# Designing a nanobody against a KOW domain protein

The target is a KOW domain-containing RNA-binding protein from Pumilibacter, or possibly one domain of it.

Target sequence: MCYNKMYAFEFPGVGQAAQSRMGHDKGRIYLIAAVVGKDFVLLTDGDKRPLAKLKTKRVKHLKPLGESEQAKTAFASGGLTDSAVRKILKEFSGNAKN

Starting nanobody, numbered sequentially like the target: QVQLQESGGGLVQAGGSLRLSCAASGNLSNVIFMGWYRQAPGKEREFVASIDRDGDTLYADSVKGRFTISRDNAKNTVYLQMNSLKPEDTAVYYCAVLLRTNIRRLTFKIYWGQGTQVTVSS

Predicted structure:
Amino acid sequence: MCYNKMYAFEFPGVGQAAQSRMGHDKGRIYLIAAVVGKDFVLLTDGDKRPLAKLKTKRVKHLKPLGESEQAKTAFASGGLTDSAVRKILKEFSGNAKN
Amino acid sequence: QVQLQESGGGLVQAGGSLRLSCAASGNLSNVIFMGWYRQAPGKEREFVASIDRDGDTLYADSVKGRFTISRDNAKNTVYLQMNSLKPEDTAVYYCAVLLRTNIRRLTFKIYWGQGTQVTVSS
Repeated sequence: MCYNKMYAFEFPGVGQAAQSRMGHDKGRIYLIAAVVGKDFVLLTDGDKRPLAKLKTKRVKHLKPLGESEQAKTAFASGGLTDSAVRKILKEFSGNAKN
Repeated sequence: QVQLQESGGGLVQAGGSLRLSCAASGNLSNVIFMGWYRQAPGKEREFVASIDRDGDTLYADSVKGRFTISRDNAKNTVYLQMNSLKPEDTAVYYCAVLLRTNIRRLTFKIYWGQGTQVTVSS
């Protein structure tokens, strides 16, 4: 089955930043490391949820914050580090209020 | 390769309870979460509940407060305690395990069980 239109969704997508709307981590900011079906994403903040310990979250419990081409490229190449995740996410701190 | 064995399904009256079990075996080195999905006739498979490596749980809105997912790490077994069952809970319930398939690349695969029928009569 082709999901070209759904995969071209503005949200969610790998390399996007998002803020939790609900749960113990409400307000926390993550990068999306993977999209699982239509309902879930795997998240990392490079800190409490490093790349080795991705957090599962429902798409509907997230507020989109934007995209990072740096993150998209790094996820594709497999070269992303936890420190790079933290650095990228700092760029989205101001967007958390949108 | 991962193998999943569900059990605990059956017929129950509305308001009753059932407990599903799913034993996982094989290469489980990089499990992201274990969980349950369900599929009623003529409907798409839908998420029910999941539990990750830290024990954090997620529930579909339709089951929250009635269903509880838990895990026995020693047995690689996940359980779904289903209370206050309603006829709309009738479905085939599938165990699911999401694995990270490559430590250097962020690639993933979902493994599915064979399913166990849950029927809730009014």

Every structure and effect on binding described here is predicted by computer, not measured.

## CDR3 and the CDR2 strand

What do R104S and F108L do together? In the binder's CDR3, Arg104 grazes target Gly78, while Phe108 rests against target Ala34, Leu42 and Leu54. Predicted binding is essentially unchanged, so the starting design stays. Ser104 brushes target Gly79, and Leu108 only skims target Ala34 and Leu42. Binder Phe33 gains target Phe40 as binder Leu58 loses it.

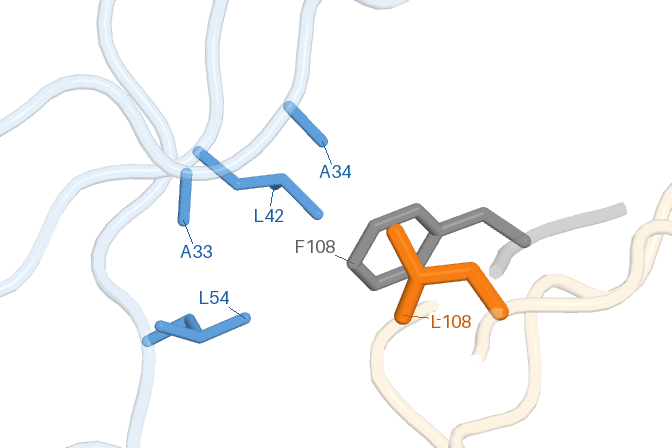
F108L beside target Ala34, Leu42 and Leu54, with the old side chain gray, the new one orange and target residues blue. Only one of the repeated predictions is pictured each time, with dashes for its possible hydrogen bonds; some don't hold up in repeat predictions, and the text doesn't count them.

How about L58Y with F108Y? Leu58, in CDR2, lies against target Phe40, Thr56 and Lys57, and Phe108 occupies its hydrophobic patch. The pair ranks worse and is dropped. No reliable complex emerges, though one possibility is that a hydroxyl at 108 is costly to bury among nonpolar side chains.

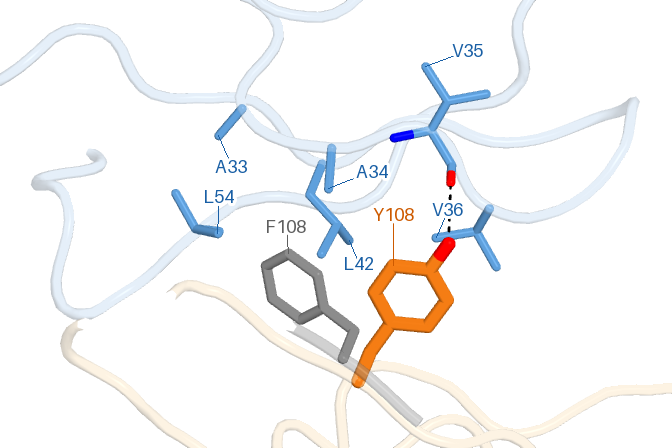
F108Y with target Ala34, Val36, Leu42 and Leu54.

What if L58R is paired with R104P? These replace the leucine beside target Phe40 and the arginine near target Gly78. The variant comes out behind in the prediction, with its placement uncertain. Arg58 might be repelled by target Lys57 and Arg58, or proline might distort CDR3.

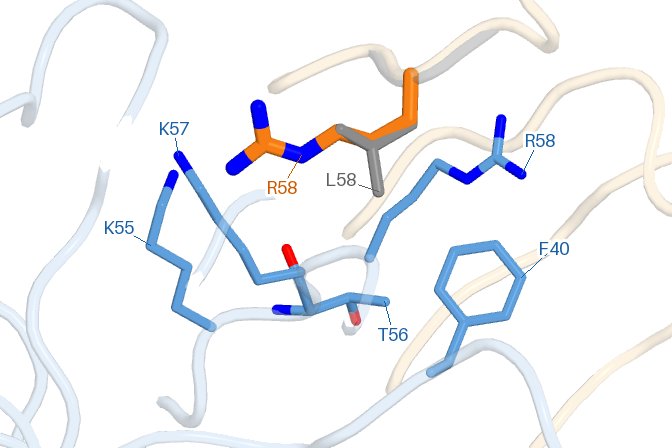
L58R, laid onto the earlier design's pose, near target Phe40, Lys57 and Arg58.

Do Y59F and L98F make a difference? Binder Tyr59 lightly touches target Arg58, and Leu98 leans on target Leu42. The ranking holds about level, and neither is kept. Phe59 makes a backbone hydrogen bond to target Arg58 and Phe98 adds target Val36, but binder Leu106 loses target Ala33, perhaps offsetting those gains.

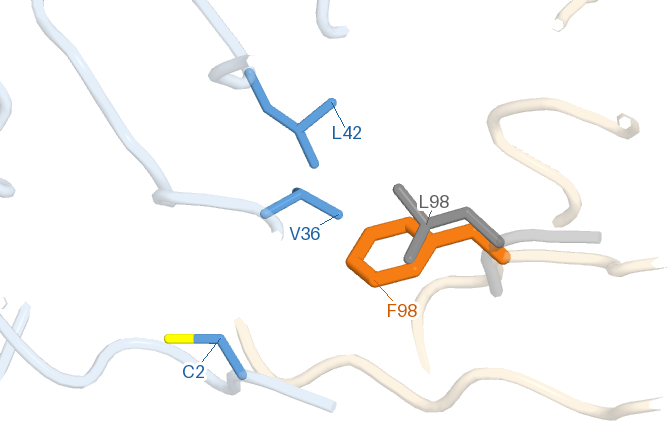
L98F with target Cys2, Val36 and Leu42.

What happens with R104A alone? The arginine has just its glancing contact with target Gly78. Predicted binding hardly moves, and the starting design stands. Alanine keeps that contact, although binder Leu106 slips off target Ala33. The long charged side chain appears dispensable.

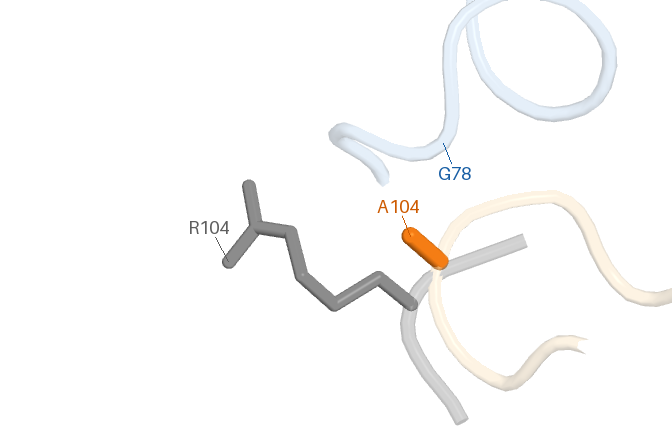
R104A next to target Gly78.

How does the combination of F33S, D56E, L106M and I110L fare? Binder Phe33 meets target Thr56, and Asp56 forms salt bridges with target Arg49 and Lys55. Leu106 sits against target Ala33 and Phe75, while Ile110 skims target Val36. The prediction is about even, so nothing carries forward. Ser33 and Leu110 lack lasting contacts, but Glu56 keeps both bridges and Met106 lies on target Leu51 and Phe75. Preserving charge and hydrophobicity at those two positions may be enough.

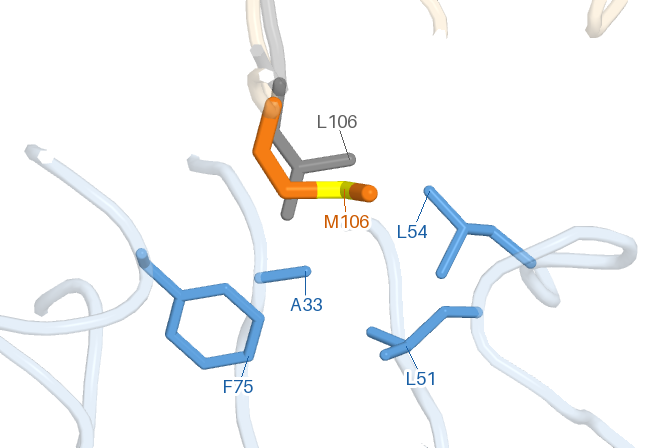
L106M among target Ala33, Leu51, Leu54 and Phe75.

And F33W, D54N, L98R and F108Y together? Binder Phe33 touches target Thr56, Asp54 bridges to target Arg49 and Lys53, and Leu98 and Phe108 share target Leu42. This set is expected to hurt and is discarded. The model cannot place it reliably, but removing an acid while bringing polar groups to a hydrophobic patch could plausibly be costly.

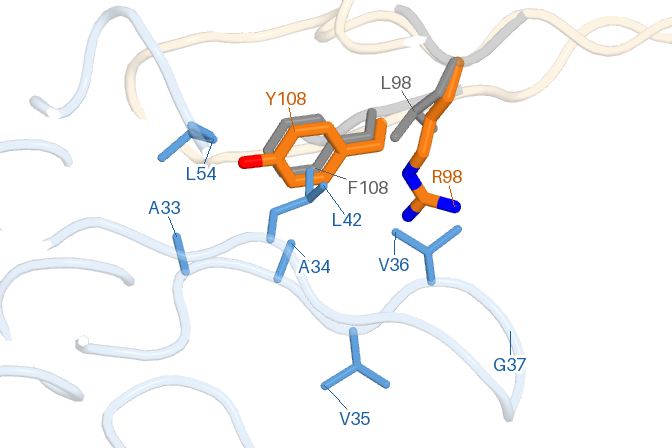
F108Y and L98R, laid onto the earlier design's pose, near target Ala34, Val36 and Leu42.

What comes of R53E with L58Y? Binder Arg53 has no consistent partner, and Leu58 covers target Phe40, Thr56 and Lys57. Predicted binding is improved, making this the best design so far. Tyr58 lies against target Phe40 and Arg58 and hydrogen-bonds to the backbone of target Thr56, while Glu53 brushes target Lys53. Binder Leu98 loses target Leu42, and Leu106 loses target Ala33.

Tyrosine offers both a broad ring and a hydrogen bond, and an acid should suit this basic surface, but the credit cannot be divided. The result also casts suspicion on F108Y in the earlier pairing with L58Y.

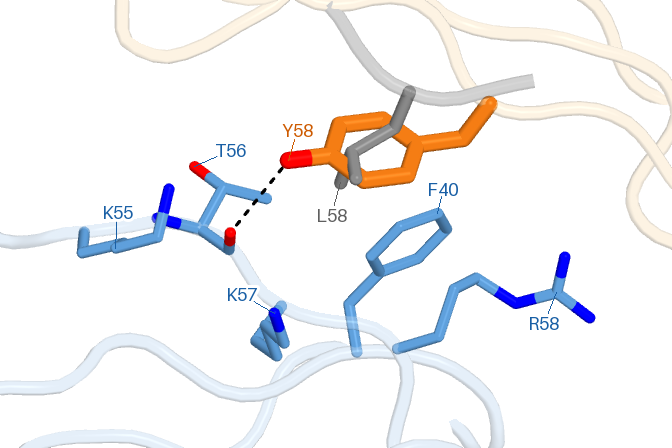
L58Y with target Phe40, Thr56 and Arg58.

## CDR1 and the flanks of CDR3

What does I110R do on this new background? Binder Ile110 now makes no persistent contact with the target. The change ranks worse and is left out. Arginine just reaches target Val36 and Gly37, and these faint contacts do not explain the decline.

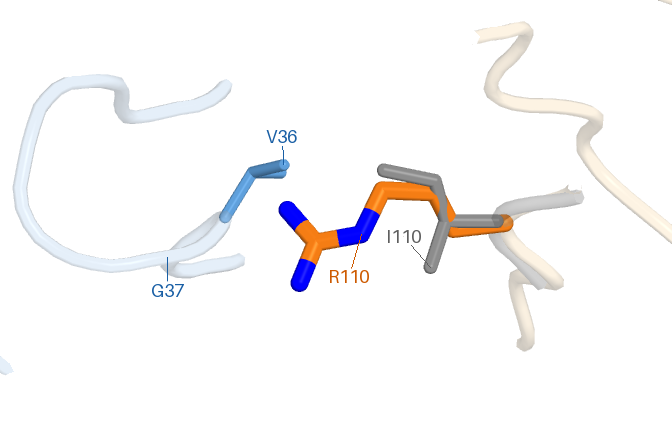
I110R near target Val36 and Gly37.

How do R100M and L106F play out? Binder Arg100 hydrogen-bonds to the backbone of target Leu51, and Leu106 nestles against target Phe75. Predicted binding is sharply reduced, and both are dropped. No trustworthy pose remains. Methionine's side chain cannot replace arginine as a hydrogen bond donor, and a rigid ring at 106 may fit less easily than leucine or methionine.

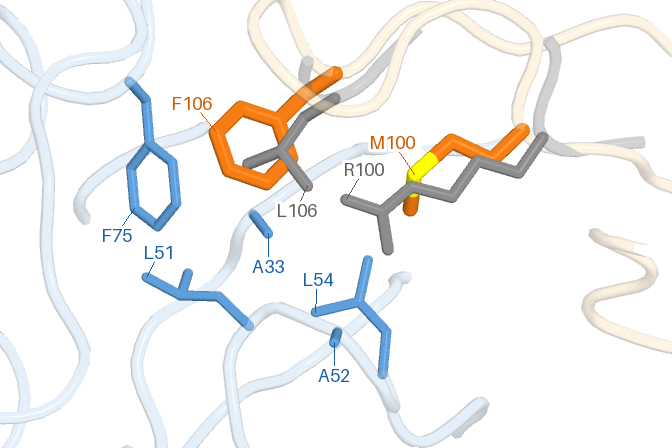
L106F and R100M with target Leu51, Ala52 and Phe75.

What about F33L, D56E, N102D and R105L? At this point binder Phe33 rests on target Val36, Asp56 grazes target Lys55, Arg105 grazes target Ser77, and Asn102 has no regular partner. The variant comes out ahead in the prediction and becomes the best design so far. Leu33 settles against target Phe40 and Thr56, Glu56 brushes target His24, and Asp102 and Leu105 stay clear. Leucine may fit better, or the added negative charge may suit the basic target; no change is tested alone.

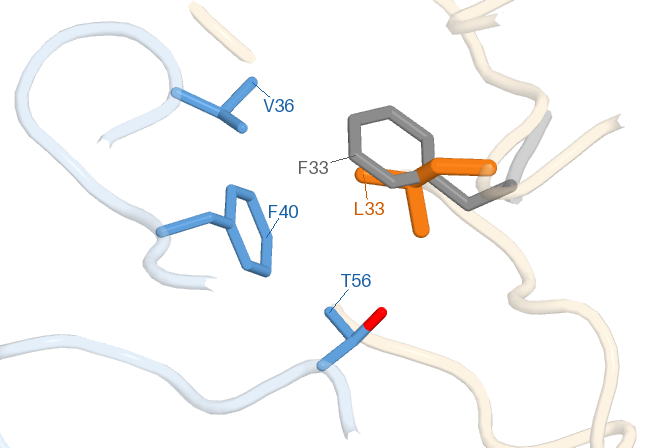
F33L among target Val36, Phe40 and Thr56.

Where do I32S and F108W lead? Binder Ile32, in CDR1, contacts target Leu42, as does Phe108 along with target Ala34 and Leu54. The pair ranks far worse and is set aside. With no dependable structure, the cause is open: serine gives up hydrophobic surface, and tryptophan may be too bulky.

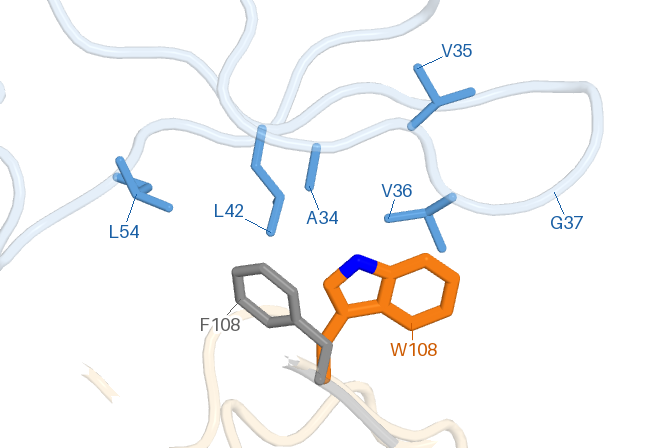
F108W with target Ala34, Val36, Leu42 and Leu54.

## CDR2 and its neighbors

What follows from I32L, L33I, Y58N and L98I? Binder Ile32 touches target Leu42, Leu33 target Phe40 and Thr56, and Leu98 target Val36. Tyr58 spans target Phe40, Thr56 and Arg58. The set is predicted to diminish binding greatly and is not kept. The leucine and isoleucine swaps retain their partners, and binder Ser50 gains target Phe40, but Asn58 holds only target Arg58. Losing tyrosine's ring and hydrogen bond is the likeliest cause, though it is not isolated.

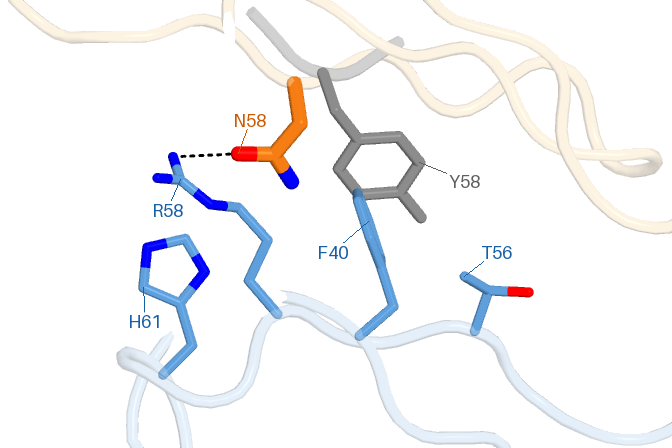
Y58N with target Phe40, Thr56 and Arg58.

What is the effect of D54W by itself? Binder Asp54 forms a salt bridge with target Arg49. The variant falls far behind in the prediction, so aspartate stays. Tryptophan lies against target Lys53, but the bridge is gone, suggesting that this basic spot values a negative charge over extra surface.

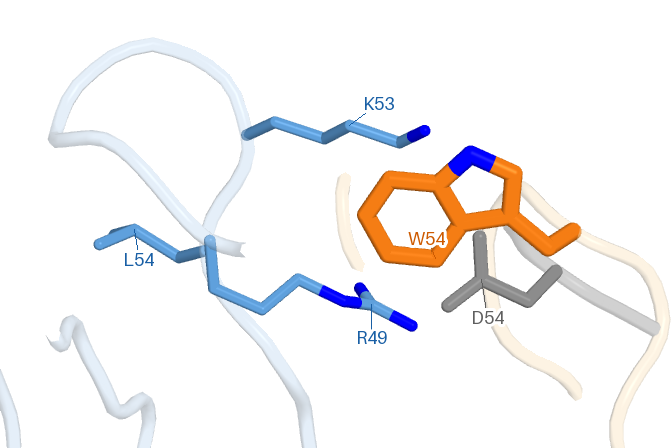
D54W near target Arg49, Lys53 and Leu54.

Do L99I and R104A shift anything? Neither binder residue, Leu99 or Arg104, engages the target consistently now. Predicted binding stays about the same, and neither change is adopted. Ile99 remains out of contact and Ala104 skims target Gly78, which fits both positions being peripheral.

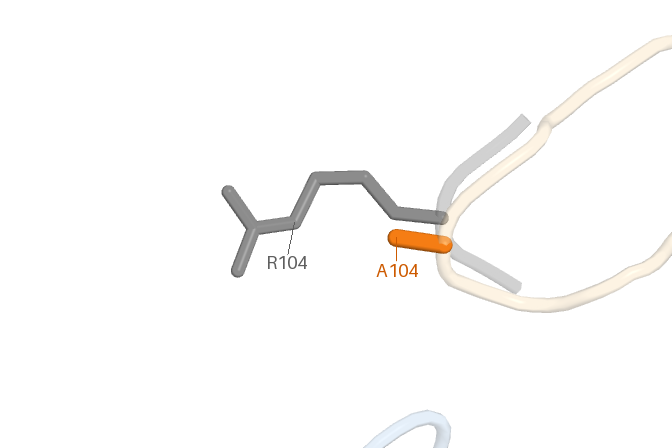
R104A, with no target residue close enough to be drawn.

How does the design respond to L33V, Y58F, L98P and I103L? Binder Leu33 and Tyr58 share target Phe40 and Thr56, Leu98 meets target Val36, and Ile103 grazes target Ala52. These changes are expected to hurt considerably and are discarded. The pose is too uncertain to read. Phenylalanine lacks the hydroxyl that probably bonds to the target backbone, and proline could disrupt the base of CDR3.

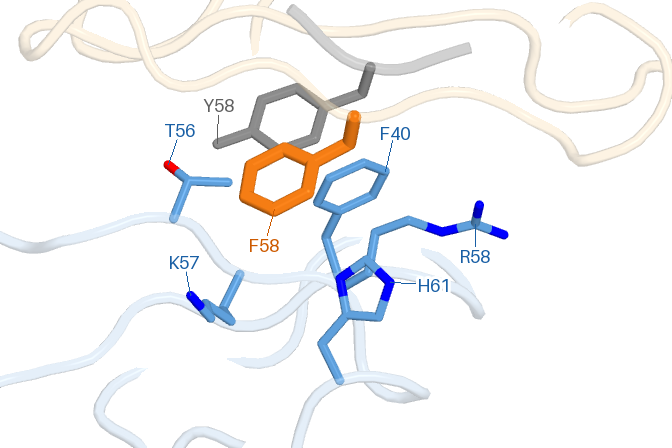
Y58F near target Phe40, Thr56 and Arg58.

## Position 110 in CDR3

What does I110R do with F33L, D56E, N102D and R105L in place? Binder Ile110 still has no stable partner. Here predicted binding is improved, and the change is kept. Arg110 again just reaches target Val36 and Gly37, and binder Ser50 now meets target Phe40. These contacts do little to explain the reversal; the effect seems to depend on the surrounding sequence.

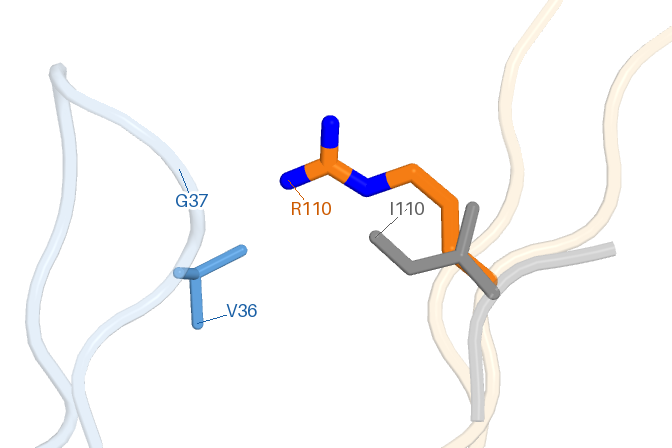
I110R beside target Val36 and Gly37.

## What this target wants from a binder

The best design overall carries F33L, R53E, D56E, L58Y, N102D, R105L and I110R. It ranks far better than the start, and its interface is predicted with confidence.

Final sequence: QVQLQESGGGLVQAGGSLRLSCAASGNLSNVILMGWYRQAPGKEREFVASIDEDGETYYADSVKGRFTISRDNAKNTVYLQMNSLKPEDTAVYYCAVLLRTDIRLLTFKRYWGQGTQVTVSS

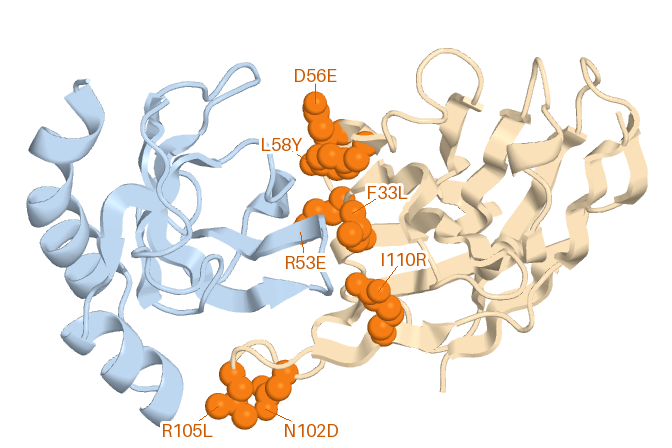
The final complex, with the target pale blue, the binder pale orange and side chains that differ from the start as orange spheres.

The predictions favor a hydrophobic cluster around target Phe40, built from binder Leu33, Phe47 and Tyr58, with the tyrosine also hydrogen-bonding to the backbone of target Thr56. Binder Ile32 and Phe108 cover target Leu42, Leu98 meets target Val36, and Leu106 meets target Phe75. Leucine at 108 and methionine at 106 appear tolerated.

Among polar contacts, they favor an acid at binder position 54 facing target Arg49. The final model also retains the salt bridge from binder Asp61 to target Lys60, and the hydrogen bond from binder Arg100 to the backbone of target Leu51.

The clearest change to avoid is tryptophan at binder position 54. Tyrosine or tryptophan at 108, replacing Tyr58 and removing Arg100 also look unfavorable, though all are tested only in combinations. Position 104 accepts small residues, while arginine at 110 is favored on only one of the two backgrounds tried.